A minibinder against a bS18 acetyltransferase

A phenylalanine on a target strand marks this site, with a leucine, a lysine and two arginines close by in sequence and tyrosines on neighbouring strands. The target is the [ribosomal protein bS18]-alanine N-acetyltransferase from Bacteria candidate phyla, and the binder has 84 residues. All structures here are computed, and each outcome is a prediction drawn from the modelled interface, not a measurement.

Target sequence: MLREIIIRPMHIDDLDRVYKLEMKLFPNPWPKSFFENDIRSQDAIAFVVEYQGSIIGYSLSSFVNAGFHITNIAIDKEYQRQGIASTLMQKLENIATENSCHYIYLEVRTNNTAAIDLYKSLGYDILFKRRYYYIDGDDAYVMDKELE

Starting binder: QKLTVKEFILAIINSSEEEKKKLVDELFELLKKEHGGNIEEVYEEQGDLYAELINETGGDREKAEKIYSILLSVGREFMKKIKN

Predicted structure:
Amino acid sequence: MLREIIIRPMHIDDLDRVYKLEMKLFPNPWPKSFFENDIRSQDAIAFVVEYQGSIIGYSLSSFVNAGFHITNIAIDKEYQRQGIASTLMQKLENIATENSCHYIYLEVRTNNTAAIDLYKSLGYDILFKRRYYYIDGDDAYVMDKELE
Amino acid sequence: QKLTVKEFILAIINSSEEEKKKLVDELFELLKKEHGGNIEEVYEEQGDLYAELINETGGDREKAEKIYSILLSVGREFMKKIKN
Repeated sequence: MLREIIIRPMHIDDLDRVYKLEMKLFPNPWPKSFFENDIRSQDAIAFVVEYQGSIIGYSLSSFVNAGFHITNIAIDKEYQRQGIASTLMQKLENIATENSCHYIYLEVRTNNTAAIDLYKSLGYDILFKRRYYYIDGDDAYVMDKELE
Repeated sequence: QKLTVKEFILAIINSSEEEKKKLVDELFELLKKEHGGNIEEVYEEQGDLYAELINETGGDREKAEKIYSILLSVGREFMKKIKN
């Protein structure tokens, strides 16, 4: 497990590197403007994960009513399965709890069994399925965790 | 009178917190009866209902977010009953 990762706020200067990761990791990458809007929004929390000066992951999330919605979360393939996503998720959950959110939730492709298993291990449950949620026609599970 | 899943969700949206628990219990029994414990079919019906309700908002983001919050709440109560 990597011991010297840094999770910090995403800044405008990070966007080119974050966008390169987005294009590498997703078949239908979000436009760069979505990341830019989240950096500027008071209702959004955008993080990067750094390791040895490189950006190896990121998250986008927002406060929505009593909930905390994780809208994008990614770890570079070479760094997956090393506890980094769990560490990032735990930081997001702490922020949600500190801001009095009642729950935290996300969508995940139904065939992404590794991510689903990770979220279950963190206490998330599948609540329902959104058919054809992704542009390529794949389904999503909506997963959620109740917060104190 | 026999309520549909959609009619239960609409009743829950408009209920007090006391009424909500009773309505959720009744909805759970309906879903269990209709699907025979097949949880994937429950996930699909809840998702299809969400899509229908969102379409009916006419693009009103605030109403859509409220509906999503209610369905998350119903799903949480459903999962608690399955686990217990």

The binder meets the site with its third and fourth helices, both of which reach the target's F128. Each candidate is made from the current lead, initially the starting binder, and compared with it. Replacements always refer to binder positions.

After Y43L+Y50R+Y68P, predicted binding is sharply reduced. In the lead, binder Y43 on helix 3 lies across the target's I126 to K129 and Y141, and binder Y50 rests against target R130. Binder Y68 on helix 4 touches the target's Y105, F128 and V142 and hydrogen bonds to its E107. The candidate has no reliable placement. Losing these rings, setting arginine beside arginine and putting proline in a helix are all plausible causes.

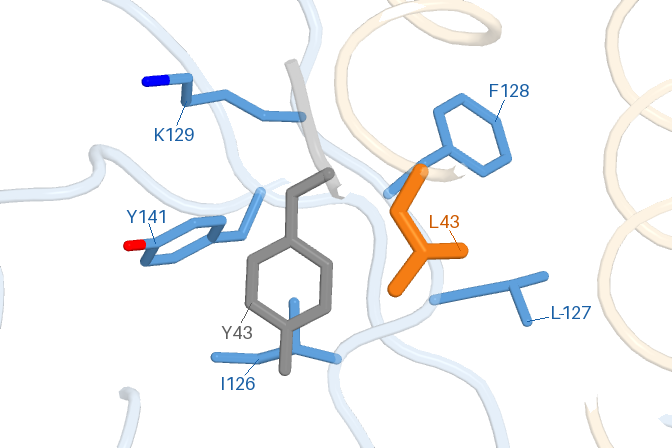
Y43L beside target I126, L127, F128, K129 and Y141, with the old side chain gray, the new one orange and target residues blue. In every panel, a dashed line is a polar contact in that particular model; a bond that most other predictions lack is treated as absent in the text.

If you make E40D+E44P+Y68N, predicted binding falls steeply. The binder's E40 and E44, on helix 3, form salt bridges with target K129, and E40 also hydrogen bonds to target Y141. The model cannot settle on a complex for this candidate. Aspartate has less reach, proline may distort the helix, and asparagine cannot cover the surface that binder Y68 does.

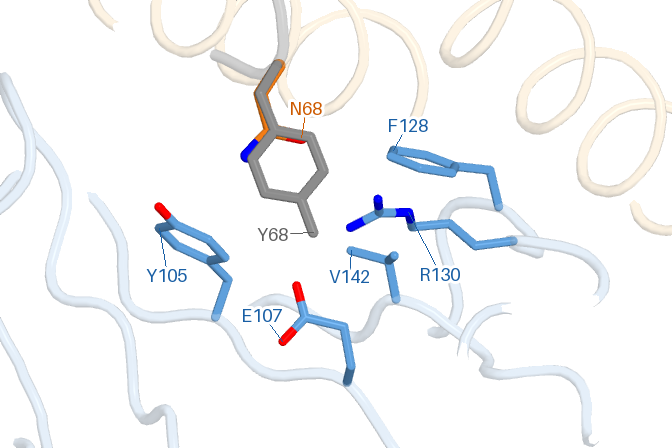
Y68N, with the variant laid onto the earlier design's pose, beside target Y105, E107, F128, R130 and V142.

In terms of predicted binding, Y43D+Y50E is a long step backward from the current lead. Both helix 3 tyrosines become acids, and no dependable pose remains. Acids might seem suited to the target's K129 and R130, but the result suggests that charge cannot stand in for broad ring contact at one or both positions.

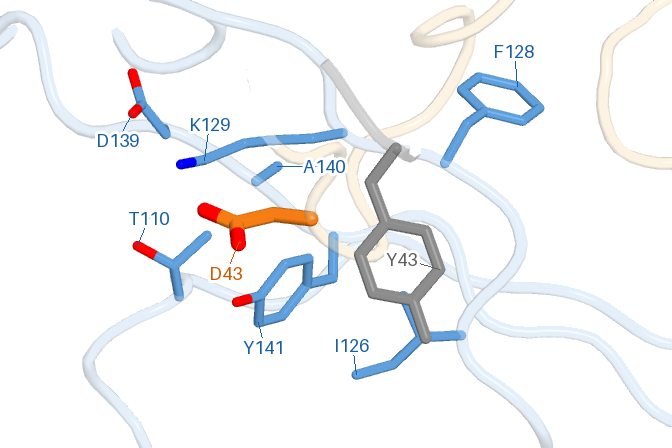
Y43D, with the variant laid onto the earlier design's pose, beside target I126, F128, K129, D139 and Y141.

With D48V+L71A, predicted binding is about unchanged. Binder D48 on helix 3 gives up its salt bridge to target R131, and valine finds no lasting partner, but binder E44 picks up that arginine, which may compensate. On helix 4, alanine still touches target F128 as leucine did. Neither original side chain looks indispensable, though the lead keeps both.

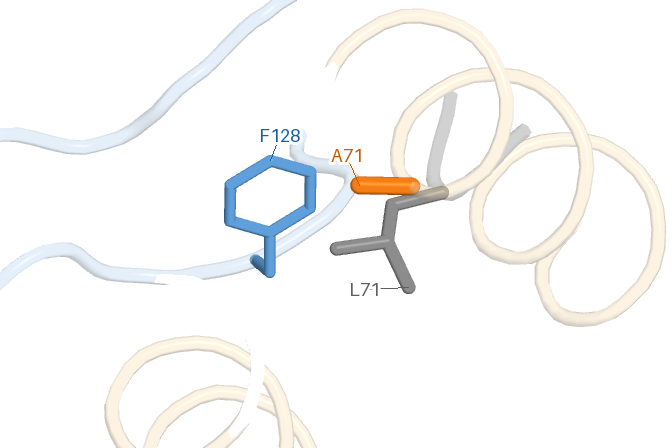
L71A beside target F128.

Make Q46I, and predicted binding goes up. This helix 3 position touches target F128 before and after, while binder Y43 loses its touch on target Y141. The likely benefit is that a branched hydrocarbon suits a phenyl ring better than a polar amide, which is costly to shield from water. Q46I is carried forward.

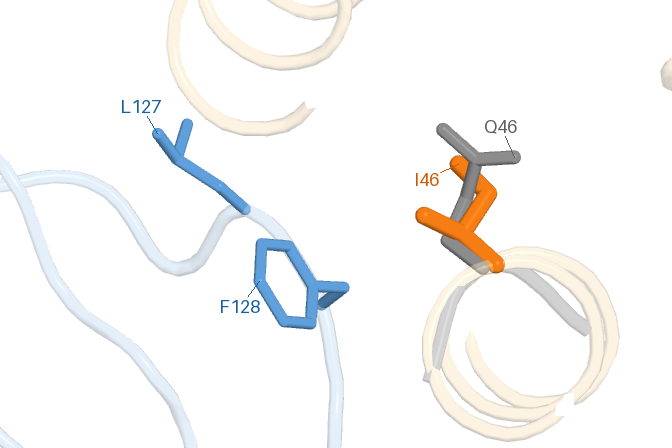
Q46I beside target L127 and F128.

For predicted binding, E40L+R76N is a large step back. Leucine cannot make binder E40's bonds to the target's K129 and Y141. On helix 4, binder R76 lies along the target's Y103 and E146 and pairs with its D144, a job for which asparagine is short and uncharged. The candidate's placement is uncertain, and either loss could be responsible.

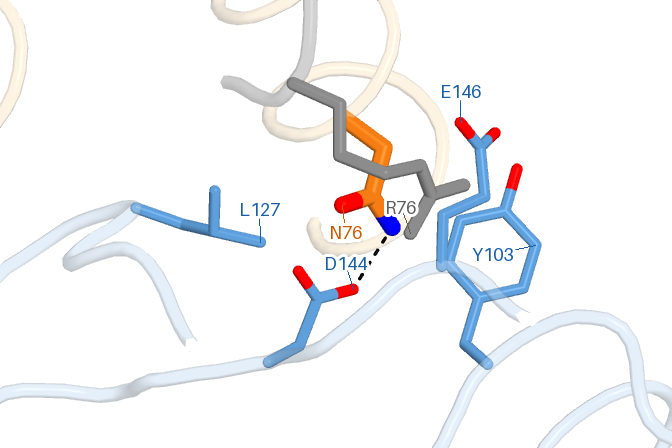
R76N beside target Y103, L127, D144 and E146.

After L72M alone, computed binding is greatly reduced. Binder L72 on helix 4 sits against the target's Y103, Y105 and L127. Methionine keeps these partners and also reaches target V142, so the contacts do not explain the drop. The lead keeps leucine.

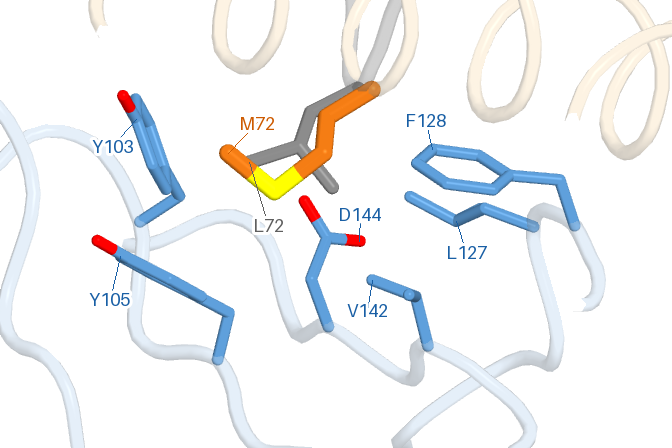
L72M beside target Y103, Y105, L127, F128, V142 and D144.

If you make L71Y+L72I+R76E, predicted binding goes far down. The binder adopts a different pose. Its Y71 leaves target F128 for hydrogen bonds with R130 and R131, and its I72 lies against target Y133. Binder E76 hydrogen bonds to target Y105 but sits near the like charge of E107. Reversing a charge that faced target acids may help displace the helix, though that change is not isolated.

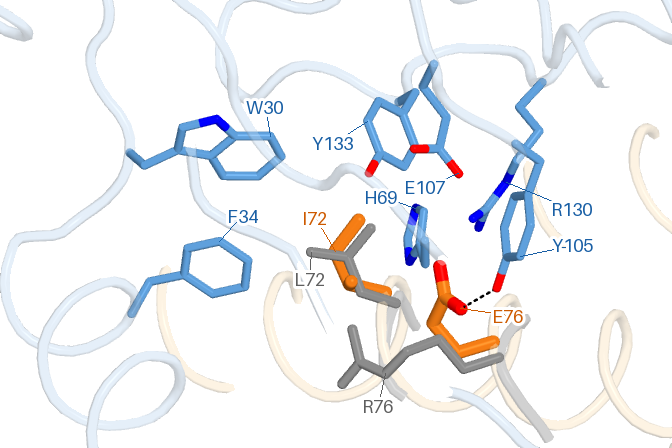
L72I and R76E, with the old binder laid onto the new pose, among target W30, F34, H69, Y105, E107, R130 and Y133.

In terms of modelled binding, E65Q+Y68K falls well behind the current lead. Binder E65 on helix 4 touches target V64, and glutamine is much the same size. Lysine at 68 could in principle pair with target E107, but it lacks a flat face for Y105 and F128 and brings positive charge near R130. No trustworthy complex emerges, and the lost ring is the likelier cause.

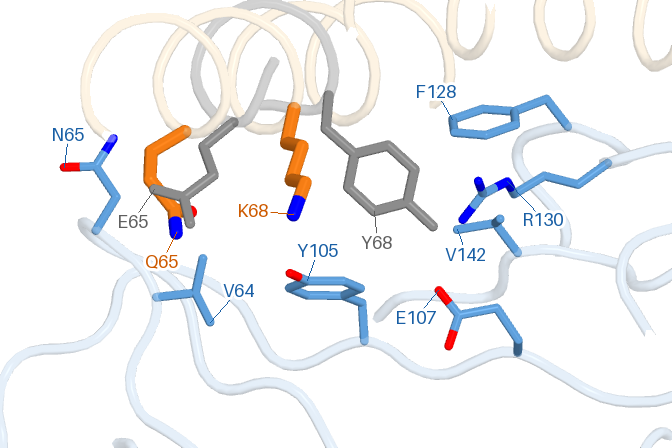
Y68K and E65Q beside target V64, N65, Y105, E107, F128, R130 and V142.

With Y68W+L72W, predicted binding is sharply reduced. These binder positions lie a helical turn apart and share target Y105 as a partner. The model cannot place the candidate with any assurance, perhaps because two indole rings crowd the surface that tyrosine and leucine occupied.

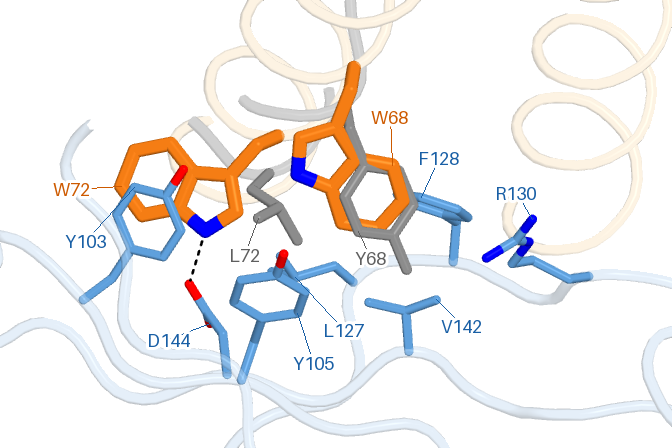
Y68W and L72W beside target Y103, Y105, L127, F128, R130, V142 and D144.

Make S69L+L71I, and expected binding drops a long way. Leucine removes the hydroxyl with which binder S69, on helix 4, bonds to target Y103. Isoleucine puts a branch close to the backbone where binder L71 meets target F128. The pose is unresolved, so lost polarity and awkward shape both remain possible explanations.

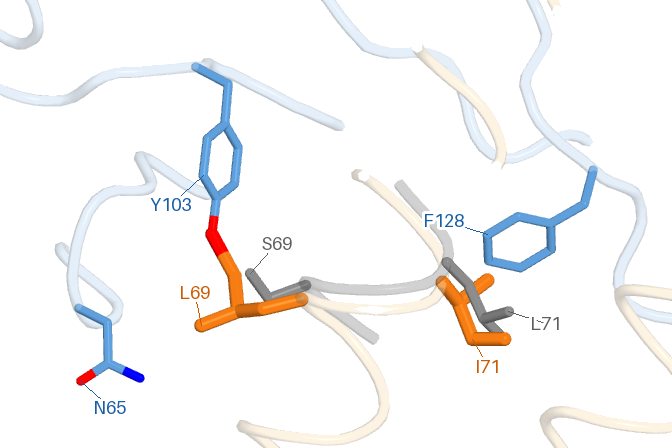
S69L and L71I beside target N65, Y103 and F128.

For predicted binding, E40V+Y68T is a major step backward. Valine cannot pair with target K129. Threonine keeps a hydroxyl at binder position 68, but probably holds it too near the helix to reach target E107. Both residues are also poorer helix formers than those they replace, and no convincing pose results.

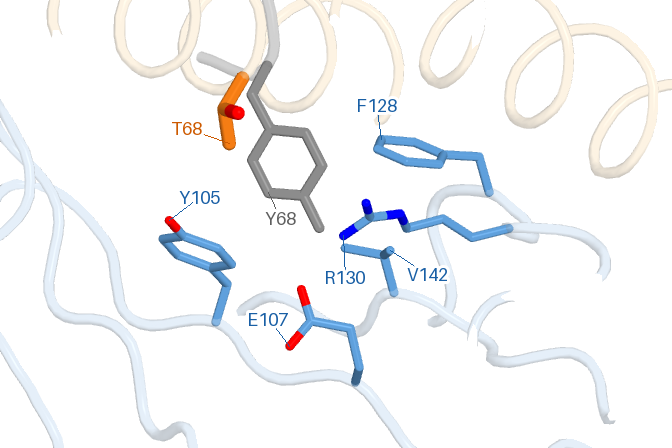
Y68T beside target Y105, E107, F128, R130 and V142.

After E65Q+L72I+G75H, computed binding is much reduced. Binder G75 on helix 4 only grazes target L127, and histidine may need more room than that gap offers. Isoleucine also reshapes the side chain facing the target's Y103 and Y105, while glutamine removes a charge beside its V64. Without a reliable complex, these effects cannot be separated.

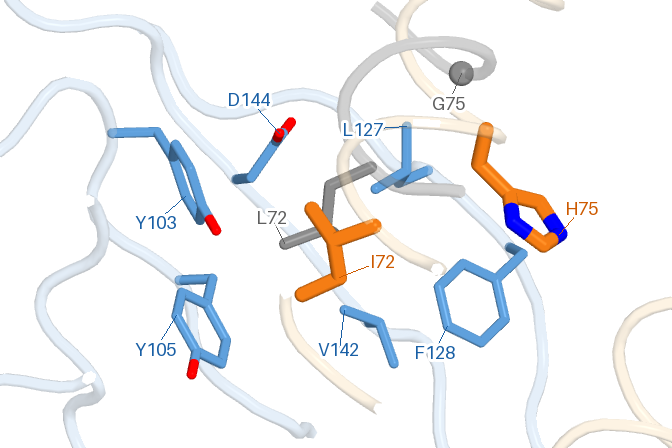
L72I and G75H beside target Y103, Y105, L127, F128, V142 and D144.

If you make E40Y+D48T, predicted binding falls heavily. The replacements remove helix 3 acids that pair with the target's K129 and R131, and the binder's placement becomes uncertain. Because the candidate with D48V held level, suspicion falls mainly on losing binder E40, although threonine at 48 is not tested alone.

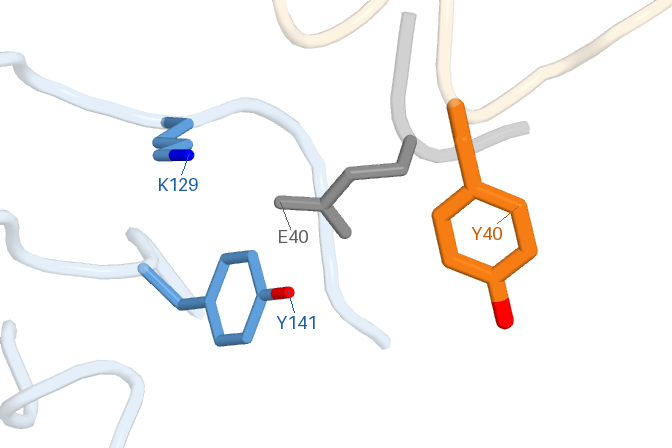
E40Y beside target K129 and Y141.

In terms of predicted binding, E65Q+S69E+L72M is an improvement over the current lead. Binder Q65 still touches target V64. Binder E69 trades serine's hydrogen bond to target Y103 for one to the loop residue N65, and binder Y68 gains a hydrogen bond to target R130. Binder M72 reaches the same partners as when it fared badly alone, so its value appears to depend on one or both accompanying replacements. All three are carried forward.

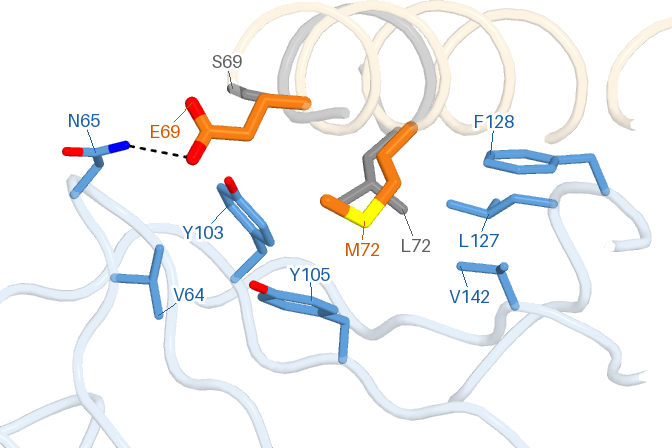
L72M and S69E beside target V64, N65, Y103, Y105, L127, F128 and V142.

With Y68W alone, predicted binding is reduced. Tryptophan still touches the target's Y105, F128 and V142, but loses tyrosine's hydrogen bonds to E107 and R130. Nearby, binder E69 loses its bond to target N65, which binder Q65 takes up, and binder Y50 leaves target R130. Tyrosine's size and hydroxyl both seem to suit this spot, and it stays.

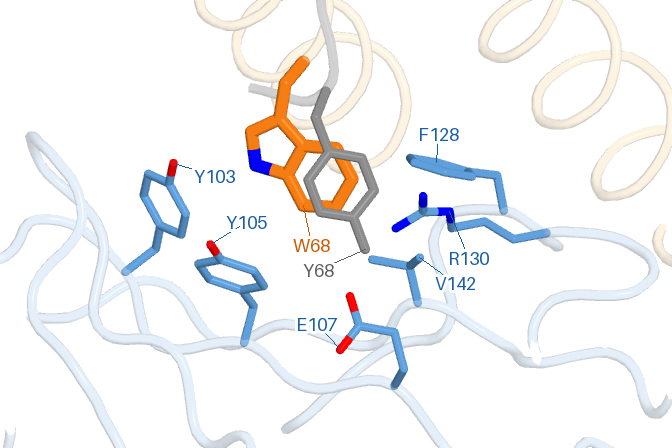
Y68W beside target Y103, Y105, E107, F128, R130 and V142.

Make E44D+M79V, and predicted binding rises. Binder D44 keeps the salt bridge to target K129 but drops the one to R131. On helix 4, V79 touches target D125 as methionine did. Binder R76 leaves target Y103 and gains a salt bridge to D125 and a hydrogen bond to the backbone of D144, possibly because valine makes room. This may outweigh the lost hydrogen bonds from binder Y43's backbone to target K129 and from binder Y68 to target R130. Neither replacement is isolated, and both are kept.

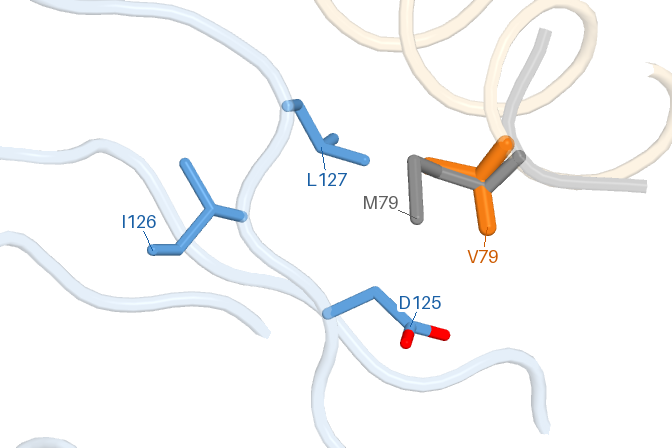
M79V beside target D125, I126 and L127.

The best design overall carries E44D+Q46I+E65Q+S69E+L72M+M79V. Its predicted binding is far better than that of the starting binder, and its interface is modelled with confidence.

Final binder: QKLTVKEFILAIINSSEEEKKKLVDELFELLKKEHGGNIEEVYDEIGDLYAELINETGGDREKAQKIYEILMSVGREFVKKIKN

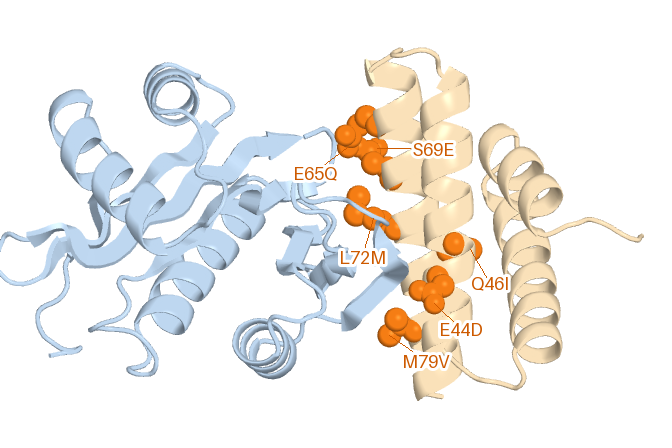
The whole final complex, with the target pale blue, the binder pale orange and side chains that differ from the start as orange spheres.

The predictions favor a nonpolar and aromatic centre around target F128, supplied by the binder's Y43, I46, Y50, Y68 and L71. The clearest single-position evidence supports isoleucine over glutamine at 46, and tyrosine over tryptophan at 68, where a hydroxyl can reach target E107. Binder position 72 takes a medium-sized hydrophobic side chain against the target's Y103, Y105 and L127, with methionine favored only in the company of binder Q65 and E69 at the target's V64 and N65.

Around that centre, the models favor matched charges. Binder acids at 40 and 44 face target K129, while the acid at 48, facing target R131, looks more expendable. The binder's R76, K80 and K83 serve the target's acidic D125, D144 and E146, with a compact valine at 79. The predictions argue against proline in either helix, added bulk at 72 and 75, and giving up binder E40, Y43 or R76, though these warnings rest on candidates with several replacements at once.